# Refining a helical minibinder against plant ClpS

The target is a ClpS core domain-containing adaptor protein from flowering plants (Mesangiospermae).

Target sequence: MHSSPPRNLQYQDRRKSQKRKSKKMAPPYRVILHNDNFNKREYVVQVLMKVIPGMTVDNAVNIMQEAHINGLAVVIVCAQADAEQHCMQLRGNGLLSSVEPDGGGC

Starting binder, 66 residues: MSFLEMLEEEQDDFFEFVLSILEEIKKTYPGPEAEKIQQEVFELFIDFNKLFDELIAEEEKKEAAQ

Predicted starting complex, target first:
């Protein structure tokens, strides 16, 4: 009697393919922006808006300011492949960026 | 303070002013409308900021020629 659950969970489009809702199968990664002294603040905001999908001016400004104040800020949390692509695009525009597992360690 | 240093300081002050405007928009309008208006303001800022960049570049060229 361990057949699959009723069909409904397989085809609910939002997250509804069972695999897409299970974050346990693809751990999220976070894209980090590091503070730098080379780029003007308005340029950092422009790059964030250009590179990161769905980035608003308000979010980009907050990220830029947090990196300035705290030395780093989380830009976005997403699947590893997307995070690596975003990091490469940020670096390609001259920003200091890295990727790490979100929720790491143990 | 050199004129180049003054231009760079004025450019930074202008960005600070724009940030204050963006914050006021956020307080004044509902989220989706605020996002739209902030985007428009930031685009105008970028276009205007190019004038500061041009003035700074011209002053840098003038100082390098001395």
């Amino acid at each position: 009697m361990h057949s699959s659950p009723p069909r409904n969970l397989q085809y609910q489009d939002r997250r509804k393919s069972q695999k897409r809702k299970s974050k346990k199968m693809a751990p999220p990664y976070r894209v980090i922006l590091h503070n730098d002294n080379f780029n003007k603040r308005e340029y950092v905001v422009q790059v964030l808006m250009k590179v990161i999908p769905g980035m608003t001016v308000d979010n980009a400004v907050n990220i830029m300011q947090e990196a300035h104040i705290n030395g780093l800020a989380v830009v976005i949390v997403c699947a590893q492949a997307d995070a690596e692509q975003h990091c490469m695009q940020l670096r390609g525009n001259g920003l200091l960026s890295s990727v790490e597992p979100d929720g790491g360690g143990c | 303070m050199s004129f180049l240093e003054m231009l760079e300081e004025e450019q930074d002050d202008f960005f600070e002013f724009v940030l204050s405007i963006l914050e006021e928009i956020k307080k004044t309008y509902p989220g989706p409308e605020a996002e739209k208006i902030q985007q428009e303001v930031f685009e105008l800022f970028i276009d205007f900021n190019k004038l500061f960049d041009e003035l700074i570049a011209e002053e840098e060229k003038k100082e390098a020629a001395q």

The target's site is mostly helical. It combines hydrophobic Val45, Met49, Val57, Val61 and Met64 with charged Arg41, Glu42 and Asp58 and polar Gln46 and Gln65, while loops supply Lys40, Met55 and Thr56. The binder meets it with two helices.

All structures and outcomes here come from computation rather than experiment. Each step makes substitutions in the current lead, the best binder so far, and is compared with it.

## Step 1

Glutamine 38 to histidine and phenylalanine 45 to histidine alter helix 2, where Gln38 grazes target Val57 and Asp58 and Phe45 rests on target Glu42. The variant scores far below the start. His38 packs against both of its target neighbours, but His45 hardly reaches its partner, and binder Lys26 stops packing on target Asp58. A rigid ring at 38 may disturb that patch, though neither change is isolated.

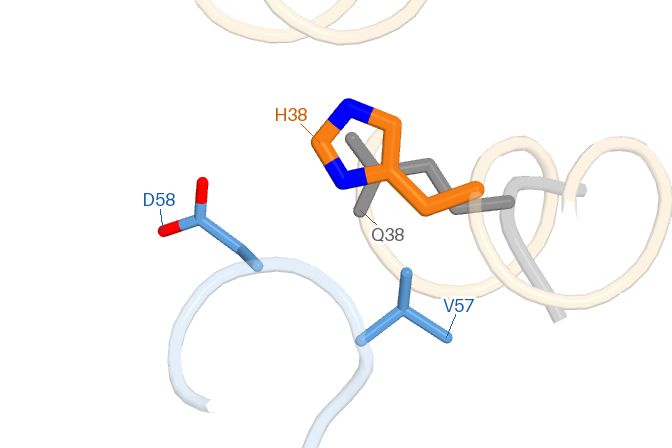
Glutamine 38 to histidine beside target Val57 and Asp58, with the old side chain gray, the new one orange and the target blue. Dashes in these pictures mark polar contacts in a single prediction; the text goes by what most predictions agree on, which may be fewer bonds.

## Step 2

Next come glutamate 16 to aspartate, glutamine 38 to tyrosine and isoleucine 46 to leucine. Glu16 forms a salt bridge with target Arg41, and Ile46 touches target Gln46. This scores below the start. Both contacts survive and Tyr38 settles on target Val57 and Asp58, but binder Phe42 loses target Gln46. The added ring may shift the packing along helix 2.

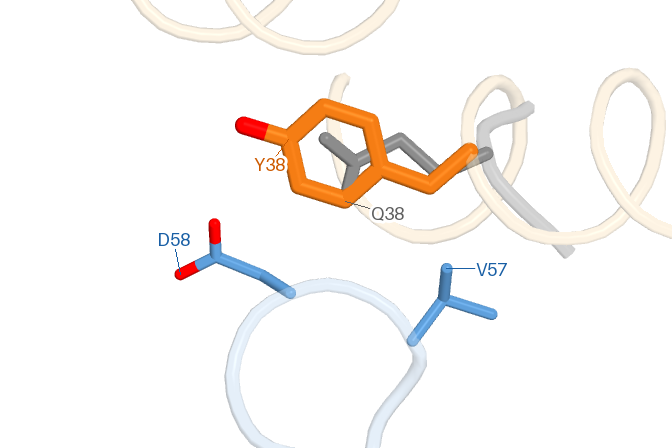
Glutamine 38 to tyrosine beside target Val57 and Asp58.

## Step 3

Helix 1 takes aspartate 12 to tyrosine, phenylalanine 15 to tyrosine, leucine 19 to phenylalanine and leucine 22 to isoleucine. Asp12 pairs with target Arg41, Phe15 covers target Arg41, Glu42 and Met64, and the leucines face target Val61. The result scores far below the start, with no reliable binding arrangement. Lost charge pairing and crowding are both plausible causes.

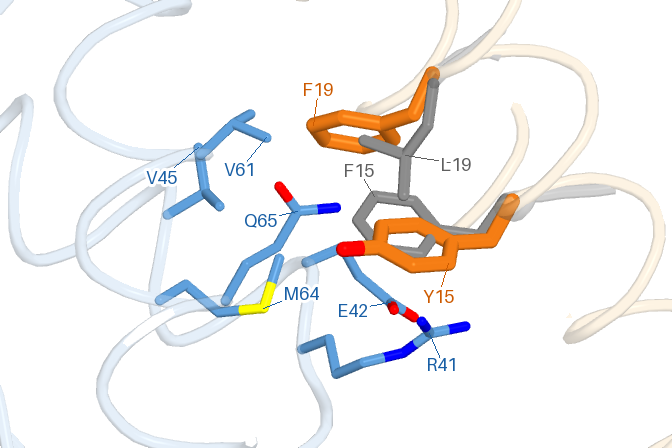
Phenylalanine 15 to tyrosine and leucine 19 to phenylalanine, overlaid on the earlier pose near target Arg41, Val61 and Met64.

## Step 4

Glutamine 39 to arginine and aspartate 53 to asparagine replace light contacts: Gln39 with target Met49 and Val57, and Asp53 with target Lys40. The pair scores above the start and becomes the current lead. Arg39 lies against target Met49 and hydrogen-bonds to the backbone of target Met55, while Asn53 has no stable contact. Arginine is the likelier contributor, since its long chain can cover a hydrophobic neighbour while its tip donates a hydrogen bond.

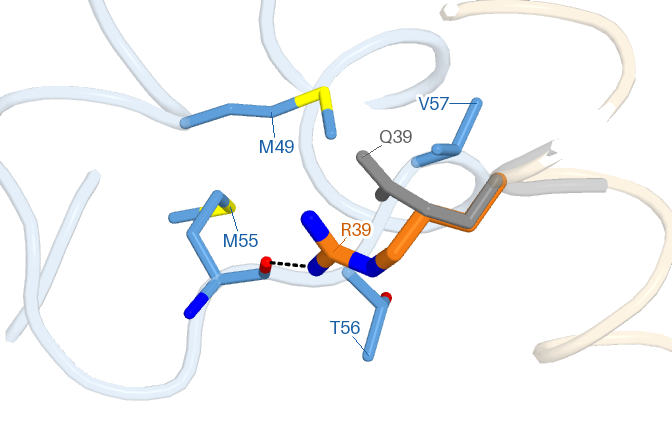
Glutamine 39 to arginine among target Met49, Met55, Thr56 and Val57.

## Step 5

Glutamine 11 to glutamate accompanies glutamate 35 to lysine. Gln11 brushes target Lys40 and Glu42, and Glu35 sits on target Thr56. This design scores below the current lead. Lys35 keeps its contact, and Glu11 gains a salt bridge to target Lys40 but lies near target Glu42. Repulsion between the two acids may outweigh the new attraction.

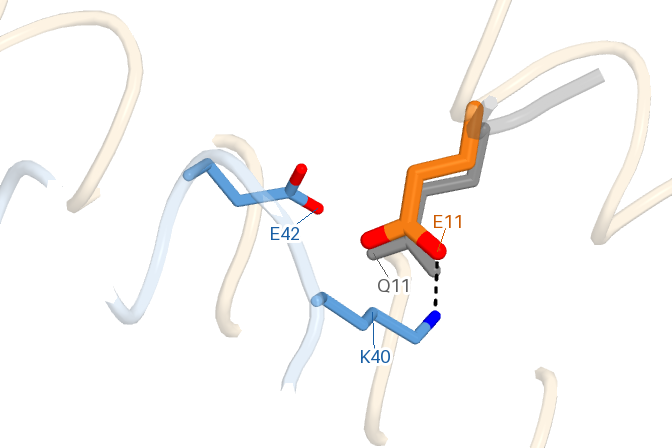
Glutamine 11 to glutamate near target Lys40 and Glu42.

## Step 6

The substitutions are leucine 19 to tyrosine, phenylalanine 42 to proline, phenylalanine 45 to leucine and asparagine 49 to tyrosine. Leu19 touches target Val61, Phe42 spans target Val45, Gln46, Met49 and Val57, and the other two meet target Glu42. Together they score far below the current lead, and the binder cannot be placed with confidence. Proline is a natural suspect, as it removes a broad hydrophobic contact and tends to break helices.

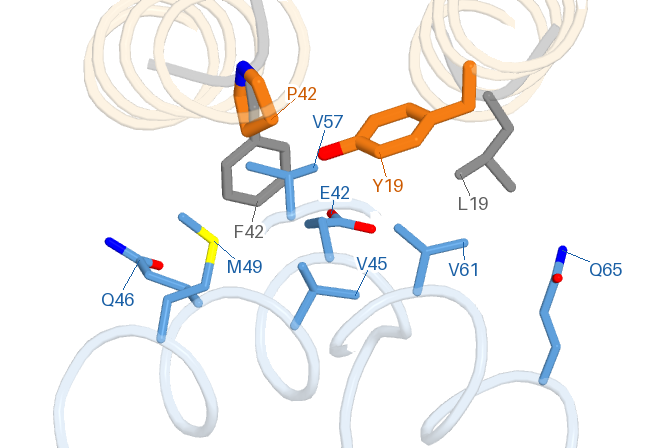
Phenylalanine 42 to proline and leucine 19 to tyrosine, overlaid on the earlier pose near target Val45, Met49 and Val61.

## Step 7

Glutamate 16 to lysine and phenylalanine 42 to arginine change a partner of target Arg41 and the ring on the hydrophobic patch. The variant scores far below the current lead and has no dependable pose. Lysine probably repels target Arg41, and burying arginine's charge among valines and methionine should be costly.

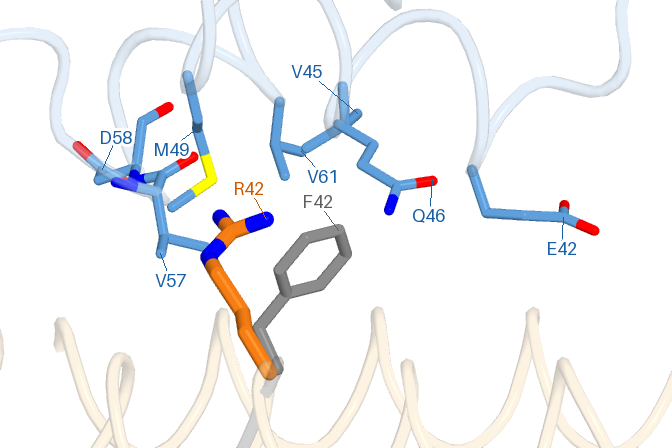
Phenylalanine 42 to arginine, overlaid on the earlier pose near target Val45, Met49 and Val57.

## Step 8

Phenylalanine 15 to histidine joins glutamate 16 to aspartate. Both old residues contact target Arg41, and Phe15 also reaches target Glu42 and Met64. The pair scores far below the current lead, leaving the binding geometry uncertain. Because Asp16 keeps its salt bridge in step 2, suspicion falls on histidine, whose smaller, more polar ring may pack poorly here.

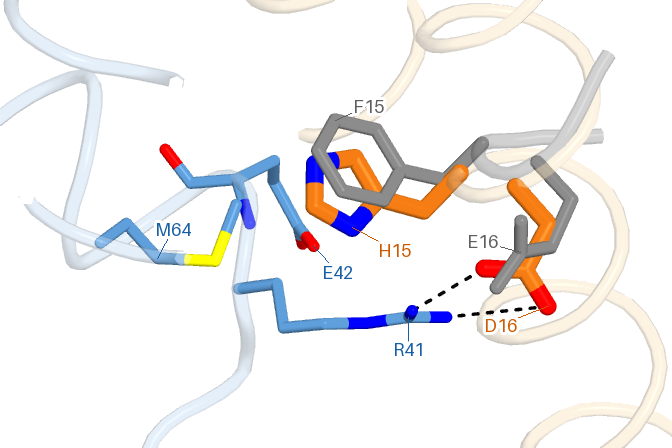
Phenylalanine 15 to histidine and glutamate 16 to aspartate beside target Arg41, Glu42 and Met64.

## Step 9

Aspartate 12 to phenylalanine comes with phenylalanine 42 to arginine, replacing the other salt bridge partner of target Arg41 and the ring over target Val45 and Met49. This scores far below the current lead, without a convincing complex. Arg42 is shared with step 7, which again suggests a cost for buried charge, although losing Asp12 could also matter.

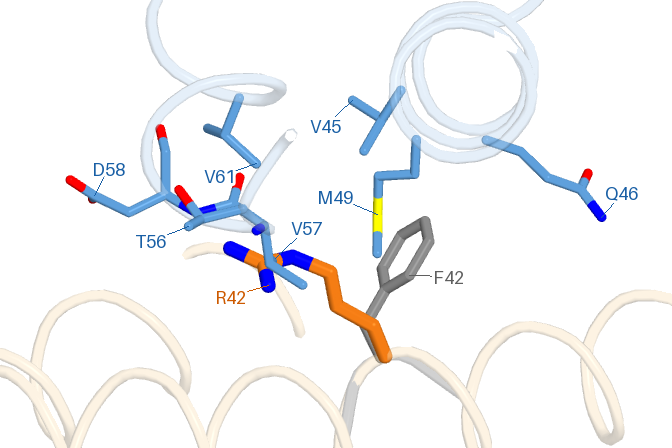
Phenylalanine 42 to arginine, overlaid on the earlier pose near target Val45, Gln46, Met49 and Val57.

## Step 10

This step combines glutamate 16 to arginine, leucine 19 to alanine, leucine 22 to phenylalanine and phenylalanine 42 to lysine. Glu16 pairs with target Arg41, while the others face the surface around target Val57 and Val61. The design scores far below the current lead, and no trustworthy pose emerges. Charge repulsion and lost hydrophobic cover may both contribute.

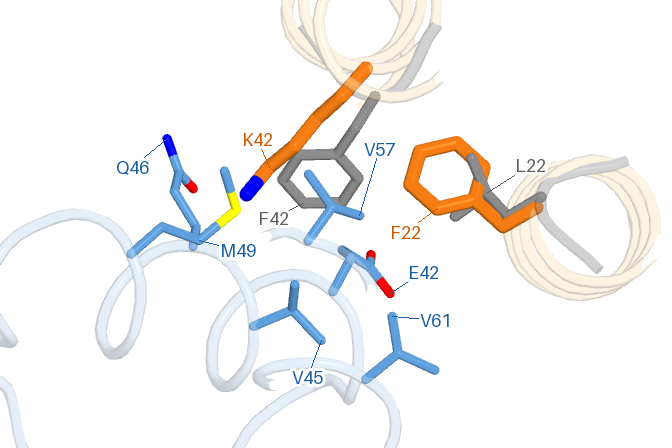
Phenylalanine 42 to lysine and leucine 22 to phenylalanine, overlaid on the earlier pose near target Met49, Val57 and Val61.

## Step 11

The changes are glutamate 16 to aspartate, glutamate 35 to aspartate, glutamine 38 to methionine and leucine 51 to glutamate. The first three touch target Arg41, Thr56 and Val57 respectively, and Leu51 has no regular partner. Scoring above the current lead, this variant takes its place.

Both shortened acids keep their contacts, Glu51 stays off the target, and binder Asp12 adds a backbone hydrogen bond with target Arg41. Met38 packs against target Val57 and Asp58. Histidine and tyrosine reach the same pair, so methionine's advantage may be a flexible, nonpolar fit, though the credit cannot be separated.

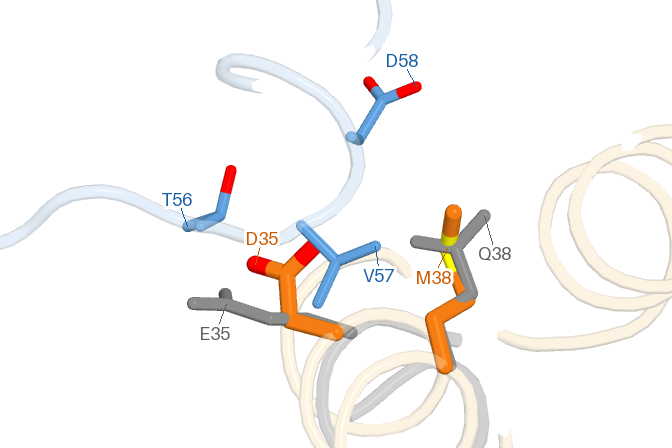
Glutamine 38 to methionine and glutamate 35 to aspartate beside target Thr56, Val57 and Asp58.

## Step 12

Phenylalanine 15 to tryptophan, phenylalanine 45 to arginine and isoleucine 46 to glutamine replace three residues that rest on target Glu42. The result scores far below the current lead. Binder Arg45 and Gln46 gain a salt bridge and a hydrogen bond to that glutamate, and Trp15 trades target Met64 for Val45. However, binder Asp12 loses its backbone hydrogen bond, and binder Arg39 leaves target Met49. The larger ring may shift the binder at a cost the new polar contacts cannot repay.

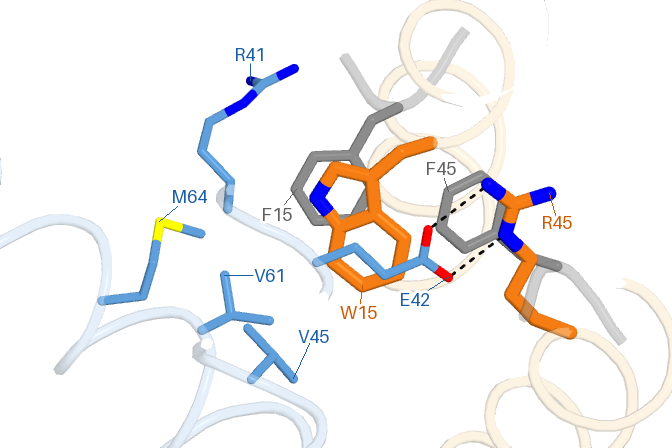
Phenylalanine 15 to tryptophan and phenylalanine 45 to arginine near target Arg41, Glu42, Val45 and Met64.

## Step 13

Glutamine 11 to histidine is paired with glutamate 54 to arginine. Gln11 now packs and hydrogen-bonds with target Lys40, while Glu54 has no lasting contact. The variant scores below the current lead. His11 touches target Lys40 and hydrogen-bonds to target Glu42, binder Glu8 gains a salt bridge to that lysine, and Arg54 stays clear. These contacts do not explain the decline.

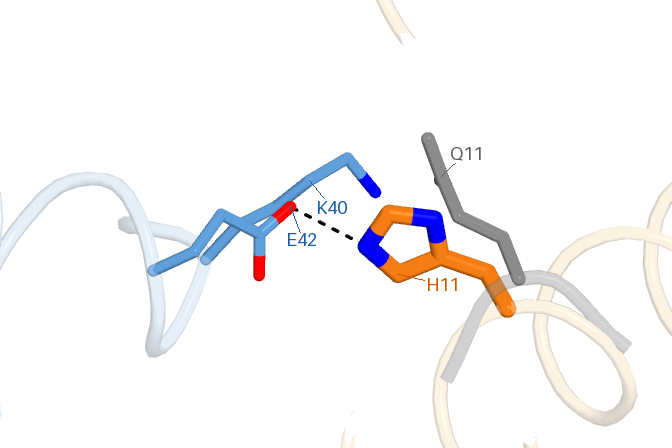
Glutamine 11 to histidine near target Lys40 and Glu42.

## Step 14

Aspartate 16 to lysine, aspartate 35 to methionine and methionine 38 to valine alter contacts with target Arg41 and the target stretch from Thr56 to Asp58. They score far below the current lead, with no reliable placement. As in steps 7 and 10, a positive residue at 16 probably repels target Arg41, and valine may also lack methionine's reach.

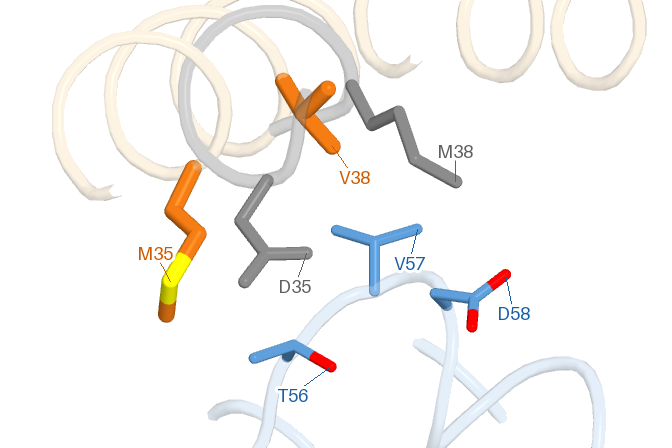
Methionine 38 to valine and aspartate 35 to methionine beside target Thr56, Val57 and Asp58.

## Step 15

Helix 2 receives methionine 38 to phenylalanine, phenylalanine 42 to threonine, isoleucine 46 to asparagine and asparagine 49 to lysine. The old residues form a strip running from target Val57 to Glu42. This scores far below the current lead, and the modelled complex is unreliable. Small polar residues at 42 and 46 plausibly remove too much hydrophobic surface.

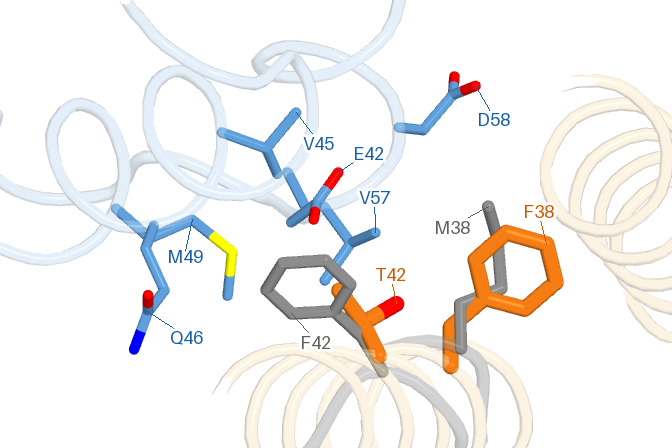
Phenylalanine 42 to threonine and methionine 38 to phenylalanine, overlaid on the earlier pose near target Val45, Met49 and Val57.

## Step 16

Here the substitutions are leucine 22 to valine, lysine 26 to arginine and phenylalanine 42 to leucine. Leu22 skims target Val57 and Val61, Lys26 pairs with target Asp58, and Phe42 covers the hydrophobic patch. The design scores far below the current lead. Arg26 preserves the salt bridge, but Leu42 retains only target Met49 and Val57, and binder Met38 loses target Asp58. Position 42 seems to need a ring's breadth as well as hydrophobicity.

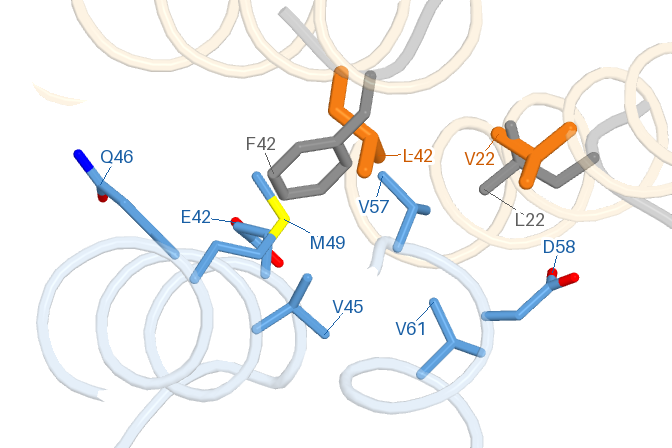
Phenylalanine 42 to leucine and leucine 22 to valine near target Val45, Met49, Val57 and Val61.

## Step 17

Phenylalanine 15 to valine, leucine 19 to glycine, lysine 26 to glycine and asparagine 49 to glutamine affect contacts with target Arg41, Val61, Asp58 and Glu42 respectively. The combination scores far below the current lead and yields no credible pose. Much of helix 1's contact surface is removed, and two glycines probably loosen the helix itself.

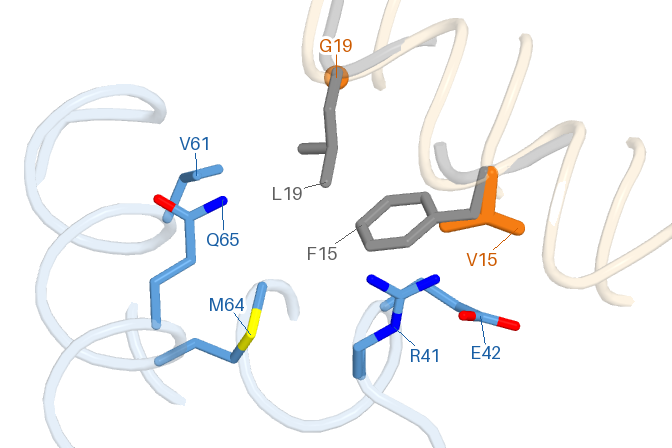
Phenylalanine 15 to valine and leucine 19 to glycine, overlaid on the earlier pose near target Arg41, Val61 and Met64.

## Step 18

Phenylalanine 15 to methionine, lysine 26 to arginine and phenylalanine 42 to tyrosine change the partner of target Asp58 and the rings over target Arg41 and Val45. This scores below the current lead. Arg26 keeps its salt bridge, and Met15 holds target Arg41 and Glu42 but misses Met64. Tyr42 hydrogen-bonds to the backbone of target Glu42 and loses target Gln46. Retaining a ring at 42 may explain why the drop is smaller than in step 16.

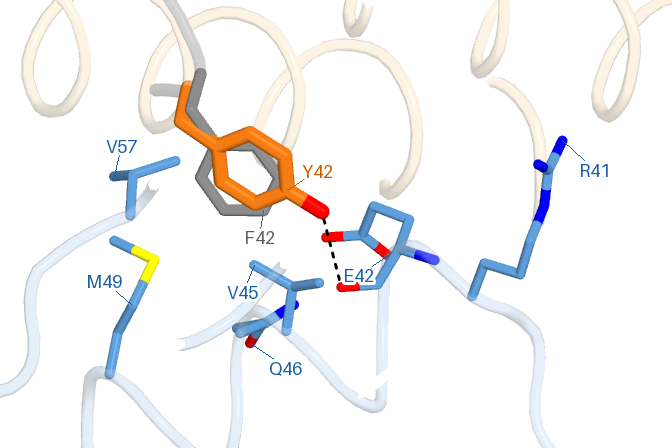
Phenylalanine 42 to tyrosine among target Glu42, Val45, Met49 and Val57.

## Step 19

The substitutions are phenylalanine 3 to lysine, phenylalanine 45 to serine and isoleucine 46 to methionine. Phe3 has no stable contact, Phe45 touches target Glu42, and Ile46 touches target Glu42 and Gln46. The variant scores above the current lead, and all three are kept.

Neither Lys3 nor Ser45 steadily engages the target, while Met46 keeps both partners. Target Glu42 gains a hydrogen bond from binder Gln11 and packing from binder Phe42 and Asn49, although the latter's hydrogen bond goes. Binder Phe15 loses target Met64. A smaller residue at 45 and a flexible one at 46 may let their neighbours settle, but no single cause is established.

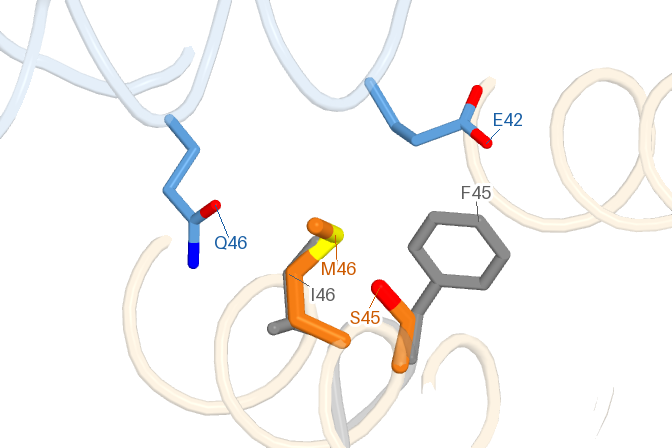
Isoleucine 46 to methionine and phenylalanine 45 to serine beside target Glu42 and Gln46.

## The final design

The best design comes from step 19 and also carries the substitutions of steps 4 and 11. It scores far above the start, with a confidently predicted interface.

Final sequence: MSKLEMLEEEQDDFFDFVLSILEEIKKTYPGPEADKIMREVFELSMDFNKEFNELIAEEEKKEAAQ

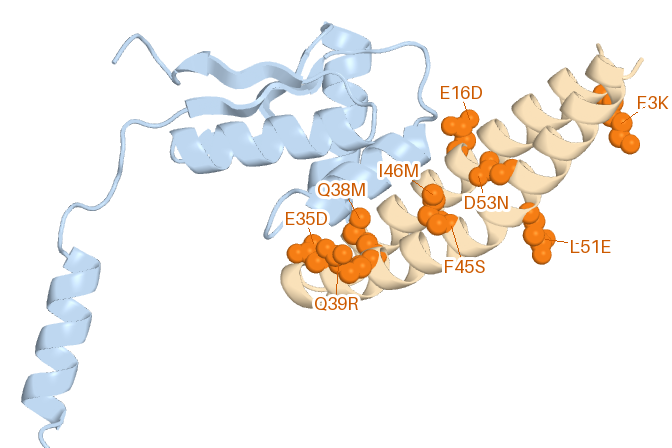
The final complex, with the target pale blue, the binder pale orange and side chains that differ from the start as orange spheres.

## What this target wants

The predictions favor a hydrophobic centre: binder Phe42 over target Val45, Met49 and Val57, binder Phe15 against target Arg41 and Glu42, and binder Leu19 on target Val61. Around it they favor complementary charges, with acids at binder positions 12 and 16 for target Arg41 and a positive residue at 26 for target Asp58.

Long, flexible side chains appear to suit the edges: binder Met38 by target Val57, binder Arg39 by target Met49 and the Met55 backbone, and binder Met46 by target Glu42 and Gln46. Binder position 45 need not be aromatic.

Because substitutions come in groups, these preferences are inferences. The predictions argue against charged, small or helix-breaking residues at binder position 42, replacing Phe15, positive charge at 16, rings at 38, an acid at 11 and glycines within helix 1.